Engineer: The target is a ferritin-like diiron domain-containing protein from the Parcubacteria group, possibly just one domain of it: MLQDSNHDLVHALSEKNDALWRYRNHYRKSSAGCEQCMNLWQALEADDEKHVRMLSEEIKRHMDEGKFT

The starting binder is a nanobody, numbered sequentially along its chain: EVQLVESGGGLVQPGRSLTLSCAASGFIFHRFMFGWYRQAPGKQRELVAAILGTVPLYADSVKGRFTISRDNAKNSIYLQMNSLRPEDTALYYCAATDSDERDGPIYWGQGTQVTVSS

How does it sit?

Analyst: All structures and binding effects here are computed, with nothing measured. CDR3 lies along the target's N-terminus and the following helix, from M1 to E15. The binder's M33, L47, L52 and L57 cover a mostly hydrophobic surface including target V10, L13, I59, M63 and F68, while framework D60 pairs with target K60.

Engineer: In CDR3, D103 rests against target M1, near the like-charged D4. What does D103V do?

Analyst: It is predicted to impair binding greatly, and no reliable pose emerges. Simply trading the charge for a small hydrophobic group seems a poor fit.

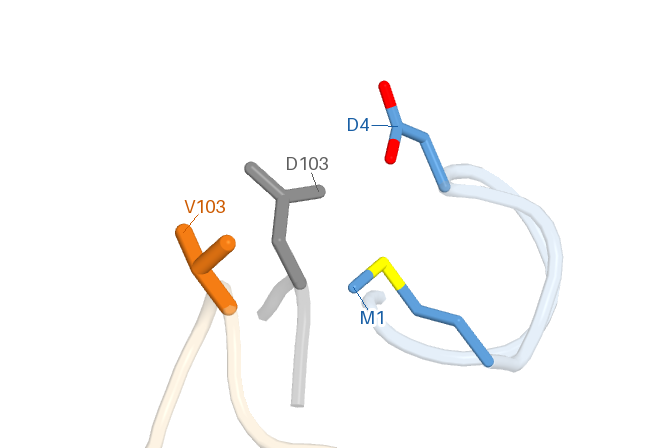
D103V beside target M1 and D4, with the old side chain gray, the new one orange and target residues blue. Only one of the repeated predictions is pictured each time, with dashes for its possible hydrogen bonds; only those that persist from model to model count as bonds in the text.

Engineer: CDR3's S99 hydrogen-bonds to target S14 and makes backbone hydrogen bonds with H7 and H11. What about S99H?

Analyst: That is computed to be unfavorable, with the pose uncertain. A ring may be too bulky so near the helix.

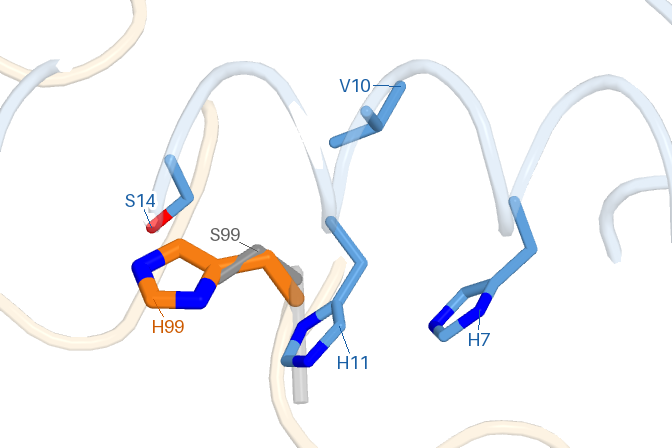
S99H with target H7, V10, H11 and S14.

Engineer: And M33F with E101L? M33 in CDR1 touches target V10 and F68, and E101 in CDR3 has a backbone hydrogen bond with target H7.

Analyst: This candidate is far inferior by the score and cannot be placed confidently. Either substitution could be responsible.

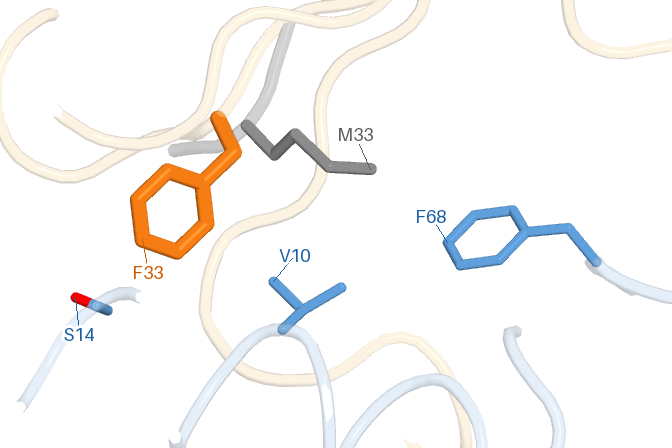
M33F overlaid on the earlier pose, with target V10, S14 and F68.

Engineer: I106 in CDR3 lies against target M1 and L2. How does I106A fare?

Analyst: It is computed to be strongly unfavorable, without a dependable pose. Alanine is probably too short to cover those hydrophobic side chains.

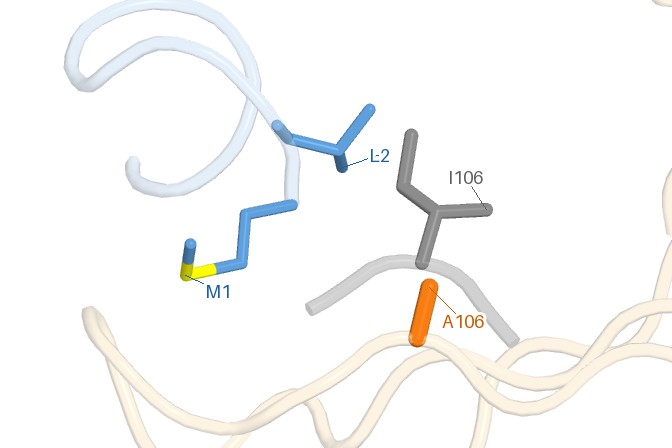
I106A with target M1 and L2.

Engineer: Suppose D103V comes with L52Y. In CDR2, L52 contacts target L13 and S14 and has a backbone hydrogen bond with N17.

Analyst: The pair is predicted to impair binding severely, leaving the placement unresolved. D103V did that alone, so this says little about tyrosine.

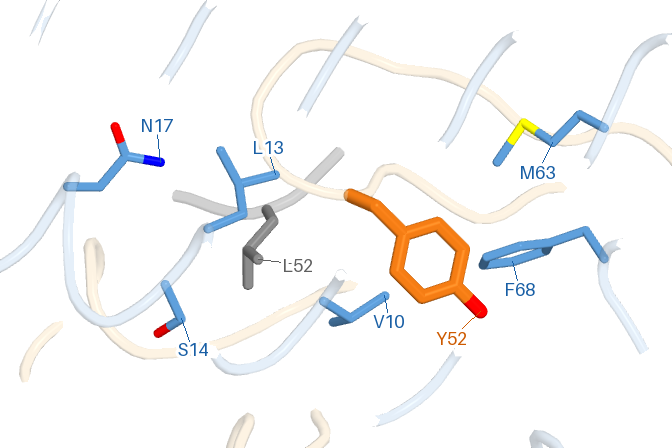
L52Y amid target V10, L13, S14, N17, M63 and F68.

Engineer: What about D103R, at that same spot beside target M1 and D4?

Analyst: It is predicted to improve binding and becomes the baseline. R103 keeps the M1 contact and forms a salt bridge with D4. Turning repulsion into attraction, which valine cannot do, is the likely reason. CDR1 also gains contacts with target S14, E15 and D18, while CDR3 loses some with L2 and H7.

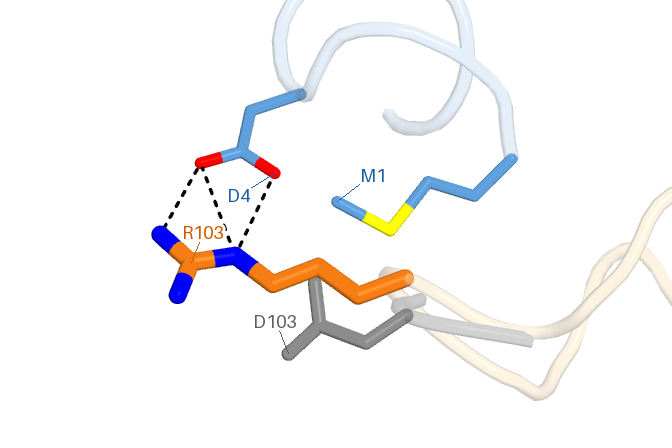
D103R with target M1 and D4.

Engineer: V55 in CDR2 touches target V52. What does V55I do?

Analyst: It is level by the score, so valine stays. Isoleucine also reaches target L13 and N17, but binder L52 loses its hydrogen bond with N17, perhaps cancelling the gain.

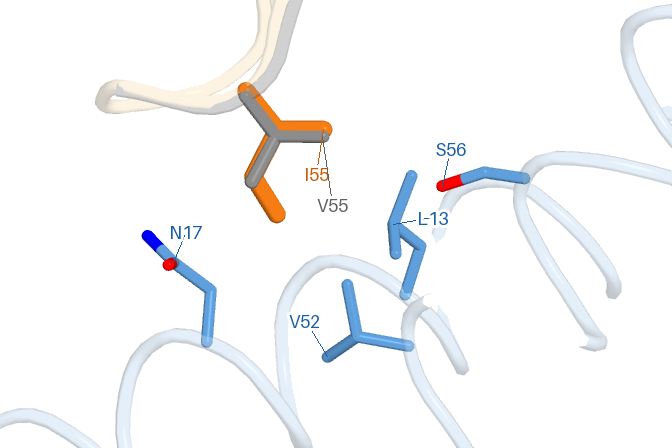
V55I with target L13, N17, V52 and S56.

Engineer: Binder S99 now touches target V10 as well as bonding with H7, H11 and S14. And S99T?

Analyst: It is computed to be neutral and is not kept. Threonine retains those contacts except the H7 bond, and neighboring CDR3 residues gain contacts as CDR1 loses some. A small hydroxyl side chain appears to fit where histidine does not.

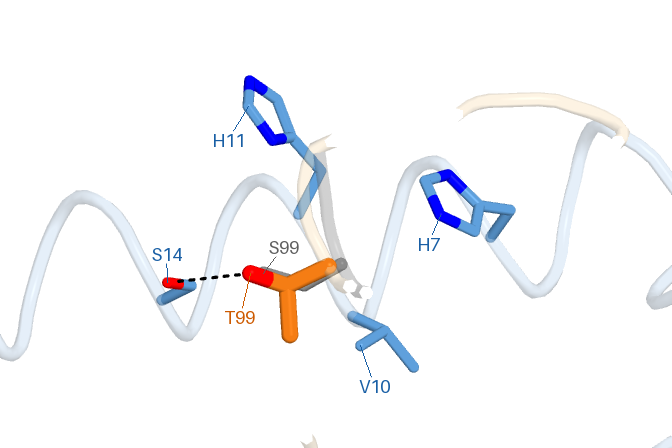
S99T with target H7, V10, H11 and S14.

Engineer: Take Y58D with I106L. Y58 in CDR2 only grazes target K60 and M63, while I106 covers target M1 and L2.

Analyst: Together they are far inferior by the score. D58 gains a backbone hydrogen bond with K60, but L106 hardly reaches M1 and L2. That looser packing may matter, though neither substitution is isolated.

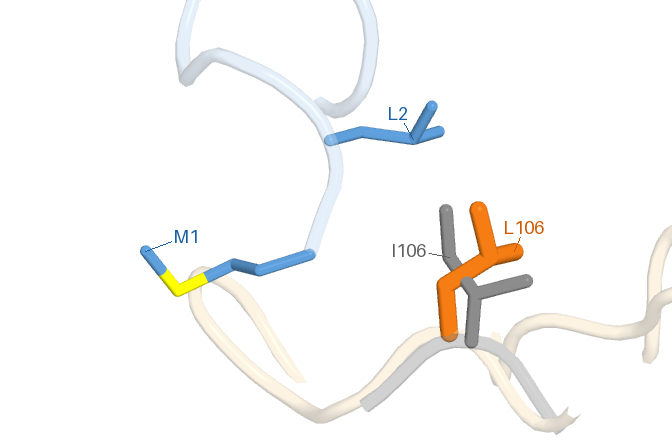
I106L, from the candidate with Y58D, beside target M1 and L2.

Engineer: What about E101L alone? In this baseline, E101 just brushes target H7.

Analyst: It is computed to be highly unfavorable, with no trustworthy pose. So faint a contact does not explain the result.

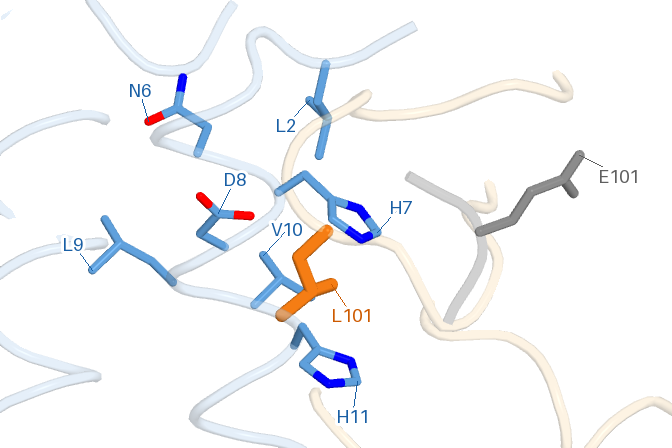
E101L overlaid on the earlier pose, with target L2 and N6 through H11.

Engineer: Consider R31T with R102I. CDR1's R31 touches target S14 and forms salt bridges with E15 and D18. CDR3's R102 pairs with target D4 and D8 and contacts H7.

Analyst: Binding is predicted to be greatly impaired, and the pose is uncertain. Removing positive charges from an acidic surface is a plausible cause, but their shares cannot be separated.

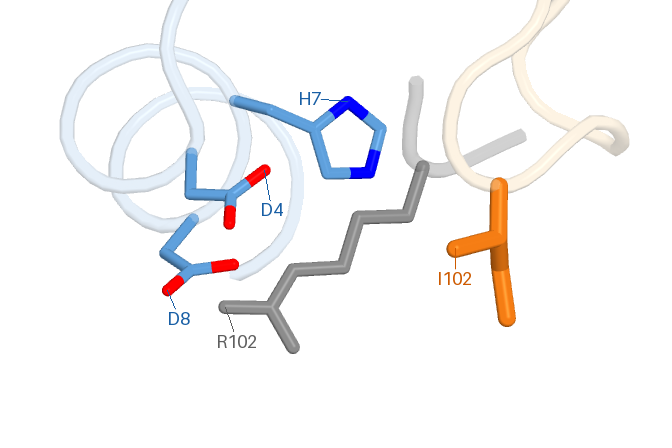
R102I overlaid on the earlier pose, with target D4, H7 and D8.

Engineer: And Y58H with I106L, again by target K60 and M63 and by M1 and L2?

Analyst: That candidate is far inferior by the score. Both new residues only skim those neighbors. The shared I106L makes leucine's different branching a suspect, although both candidates also lose Y58.

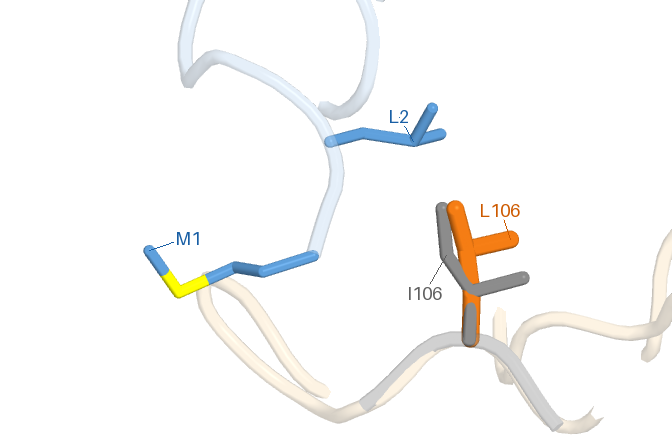
I106L, from the candidate with Y58H, beside target M1 and L2.

Engineer: G104 in CDR3 has only a glancing contact with target M1. What does G104A do?

Analyst: It is computed to be unfavorable. Alanine scarcely meets M1 and L2, and the binder loses contacts with target V10, S14 and D18. Glycine may allow a loop shape that alanine resists.

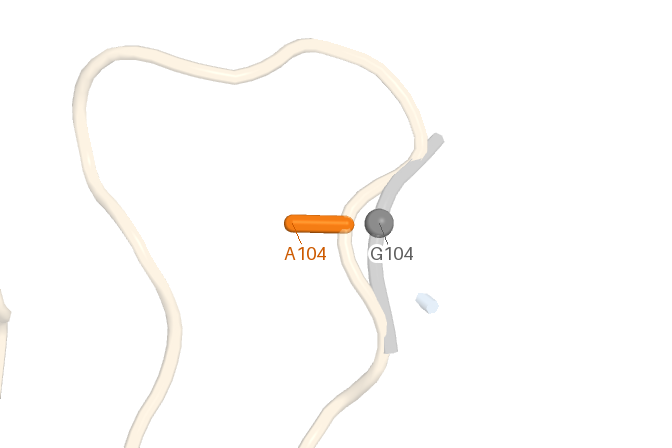
G104A, with no target residue near enough to draw.

Engineer: How does L52Y fare alone, replacing the leucine against target L13, S14 and N17?

Analyst: It is predicted to impair binding sharply, with no convincing placement. The aromatic ring is probably too large for the space.

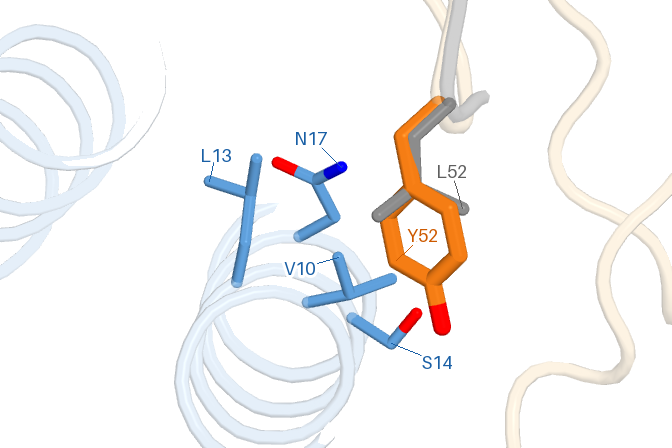
L52Y overlaid on the earlier pose, with target V10, L13, S14 and N17.

Engineer: And G104R, at the glycine that brushes target M1?

Analyst: By the score it is far inferior, and its pose is unresolved. With the alanine result, this suggests the loop has little tolerance for a side chain here.

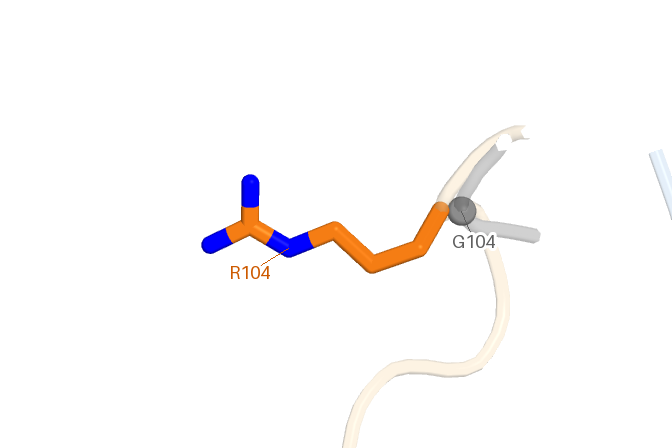
G104R, with no target residue near enough to draw.

Engineer: What about L52M with Y58S, changing the binder's contacts at target L13, S14 and N17 and its light touch on K60 and M63?

Analyst: The combination is computed to be unfavorable. M52 still meets L13 and S14 but lacks the N17 bond, while S58 gains a backbone hydrogen bond with K60. Either the lost bond or the lost tyrosine could account for it.

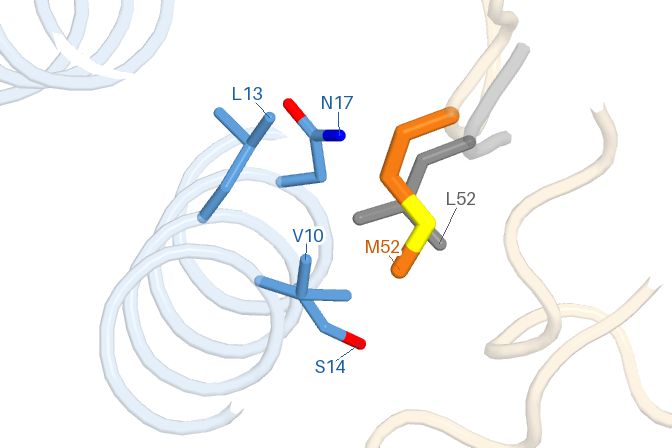
L52M with target V10, L13, S14 and N17.

Engineer: Take L57I with D100K. CDR2's L57 rests on target S56 and I59. CDR3's D100 hydrogen-bonds to target H11, near the like-charged E15.

Analyst: This candidate is superior by the score, and both substitutions join D103R in the baseline. I57 adds packing against target K60 and M63. K100 trades the H11 bond for one with S14 and forms salt bridges with E15 and D18, while binder R31 gives up E15. CDR3 also regains contacts with target L2 and H7. Better charge matching and broader packing may both contribute.

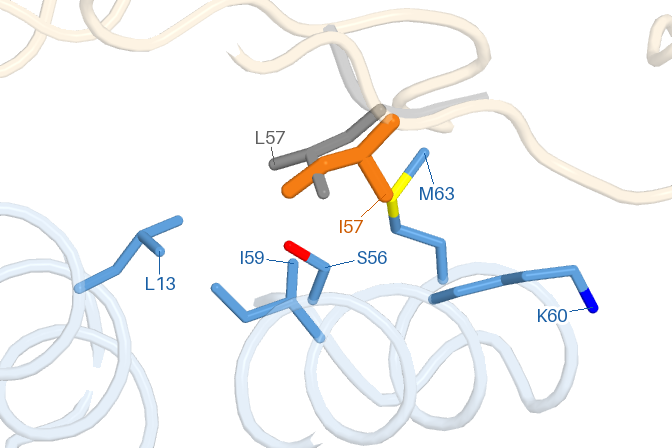
L57I with target L13, S56, I59, K60 and M63.

Engineer: Binder E101 now has its backbone hydrogen bond with target H7 again. What does E101L do here?

Analyst: It is predicted to leave binding about unchanged, so glutamate stays. Leucine keeps the bond, which needs no particular side chain. Given the large penalty earlier, the new baseline may hold the loop more securely.

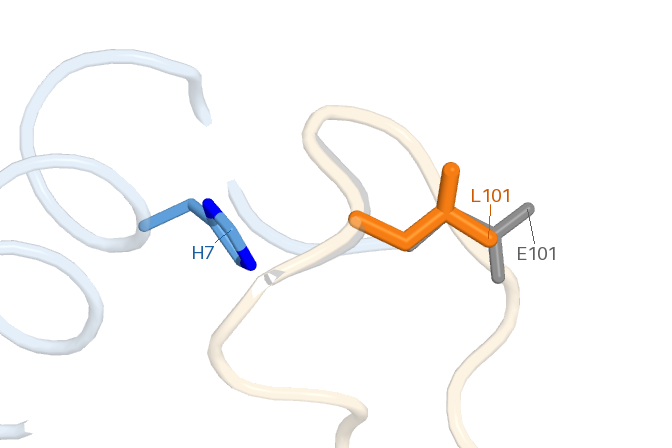
E101L with target H7.

Engineer: Which design comes out best overall?

Analyst: The one carrying L57I, D100K and D103R, which is far superior to the start by the score, with a moderately confident predicted interface: EVQLVESGGGLVQPGRSLTLSCAASGFIFHRFMFGWYRQAPGKQRELVAAILGTVPIYADSVKGRFTISRDNAKNSIYLQMNSLRPEDTALYYCAATDSKERRGPIYWGQGTQVTVSS

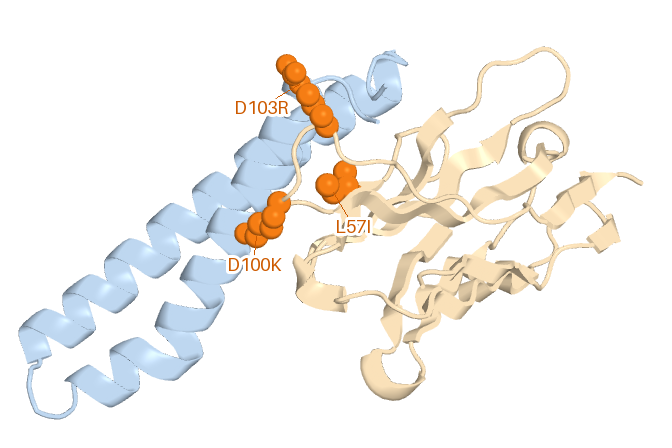
The final complex, with the target pale blue, the binder pale orange and the side chains from L57I, D100K and D103R as orange spheres.

Engineer: What does this target want from a binder?

Analyst: The predictions favor long, positive CDR3 side chains along its acidic helix: R103 at target D4, R102 at D4 and D8, and K100 at E15 and D18. Only the benefit of R103 is isolated. They also favor closely fitted aliphatic packing, with binder I106 on target M1 and L2, L52 on target L13, and I57 on target I59 and M63. The binder's M33 and L47 complete that surface around target F68.

Within CDR3, a small hydroxyl side chain at 99 and glycine at 104 are preferred. The predictions argue against valine at 103, histidine at 99, tyrosine at 52 and shortening I106. Replacing M33, Y58, R31 or R102, or putting leucine at 106, deserves caution, though that evidence comes only from paired substitutions. Leucine at 101 is tolerated only in the final background, and brings no predicted gain there.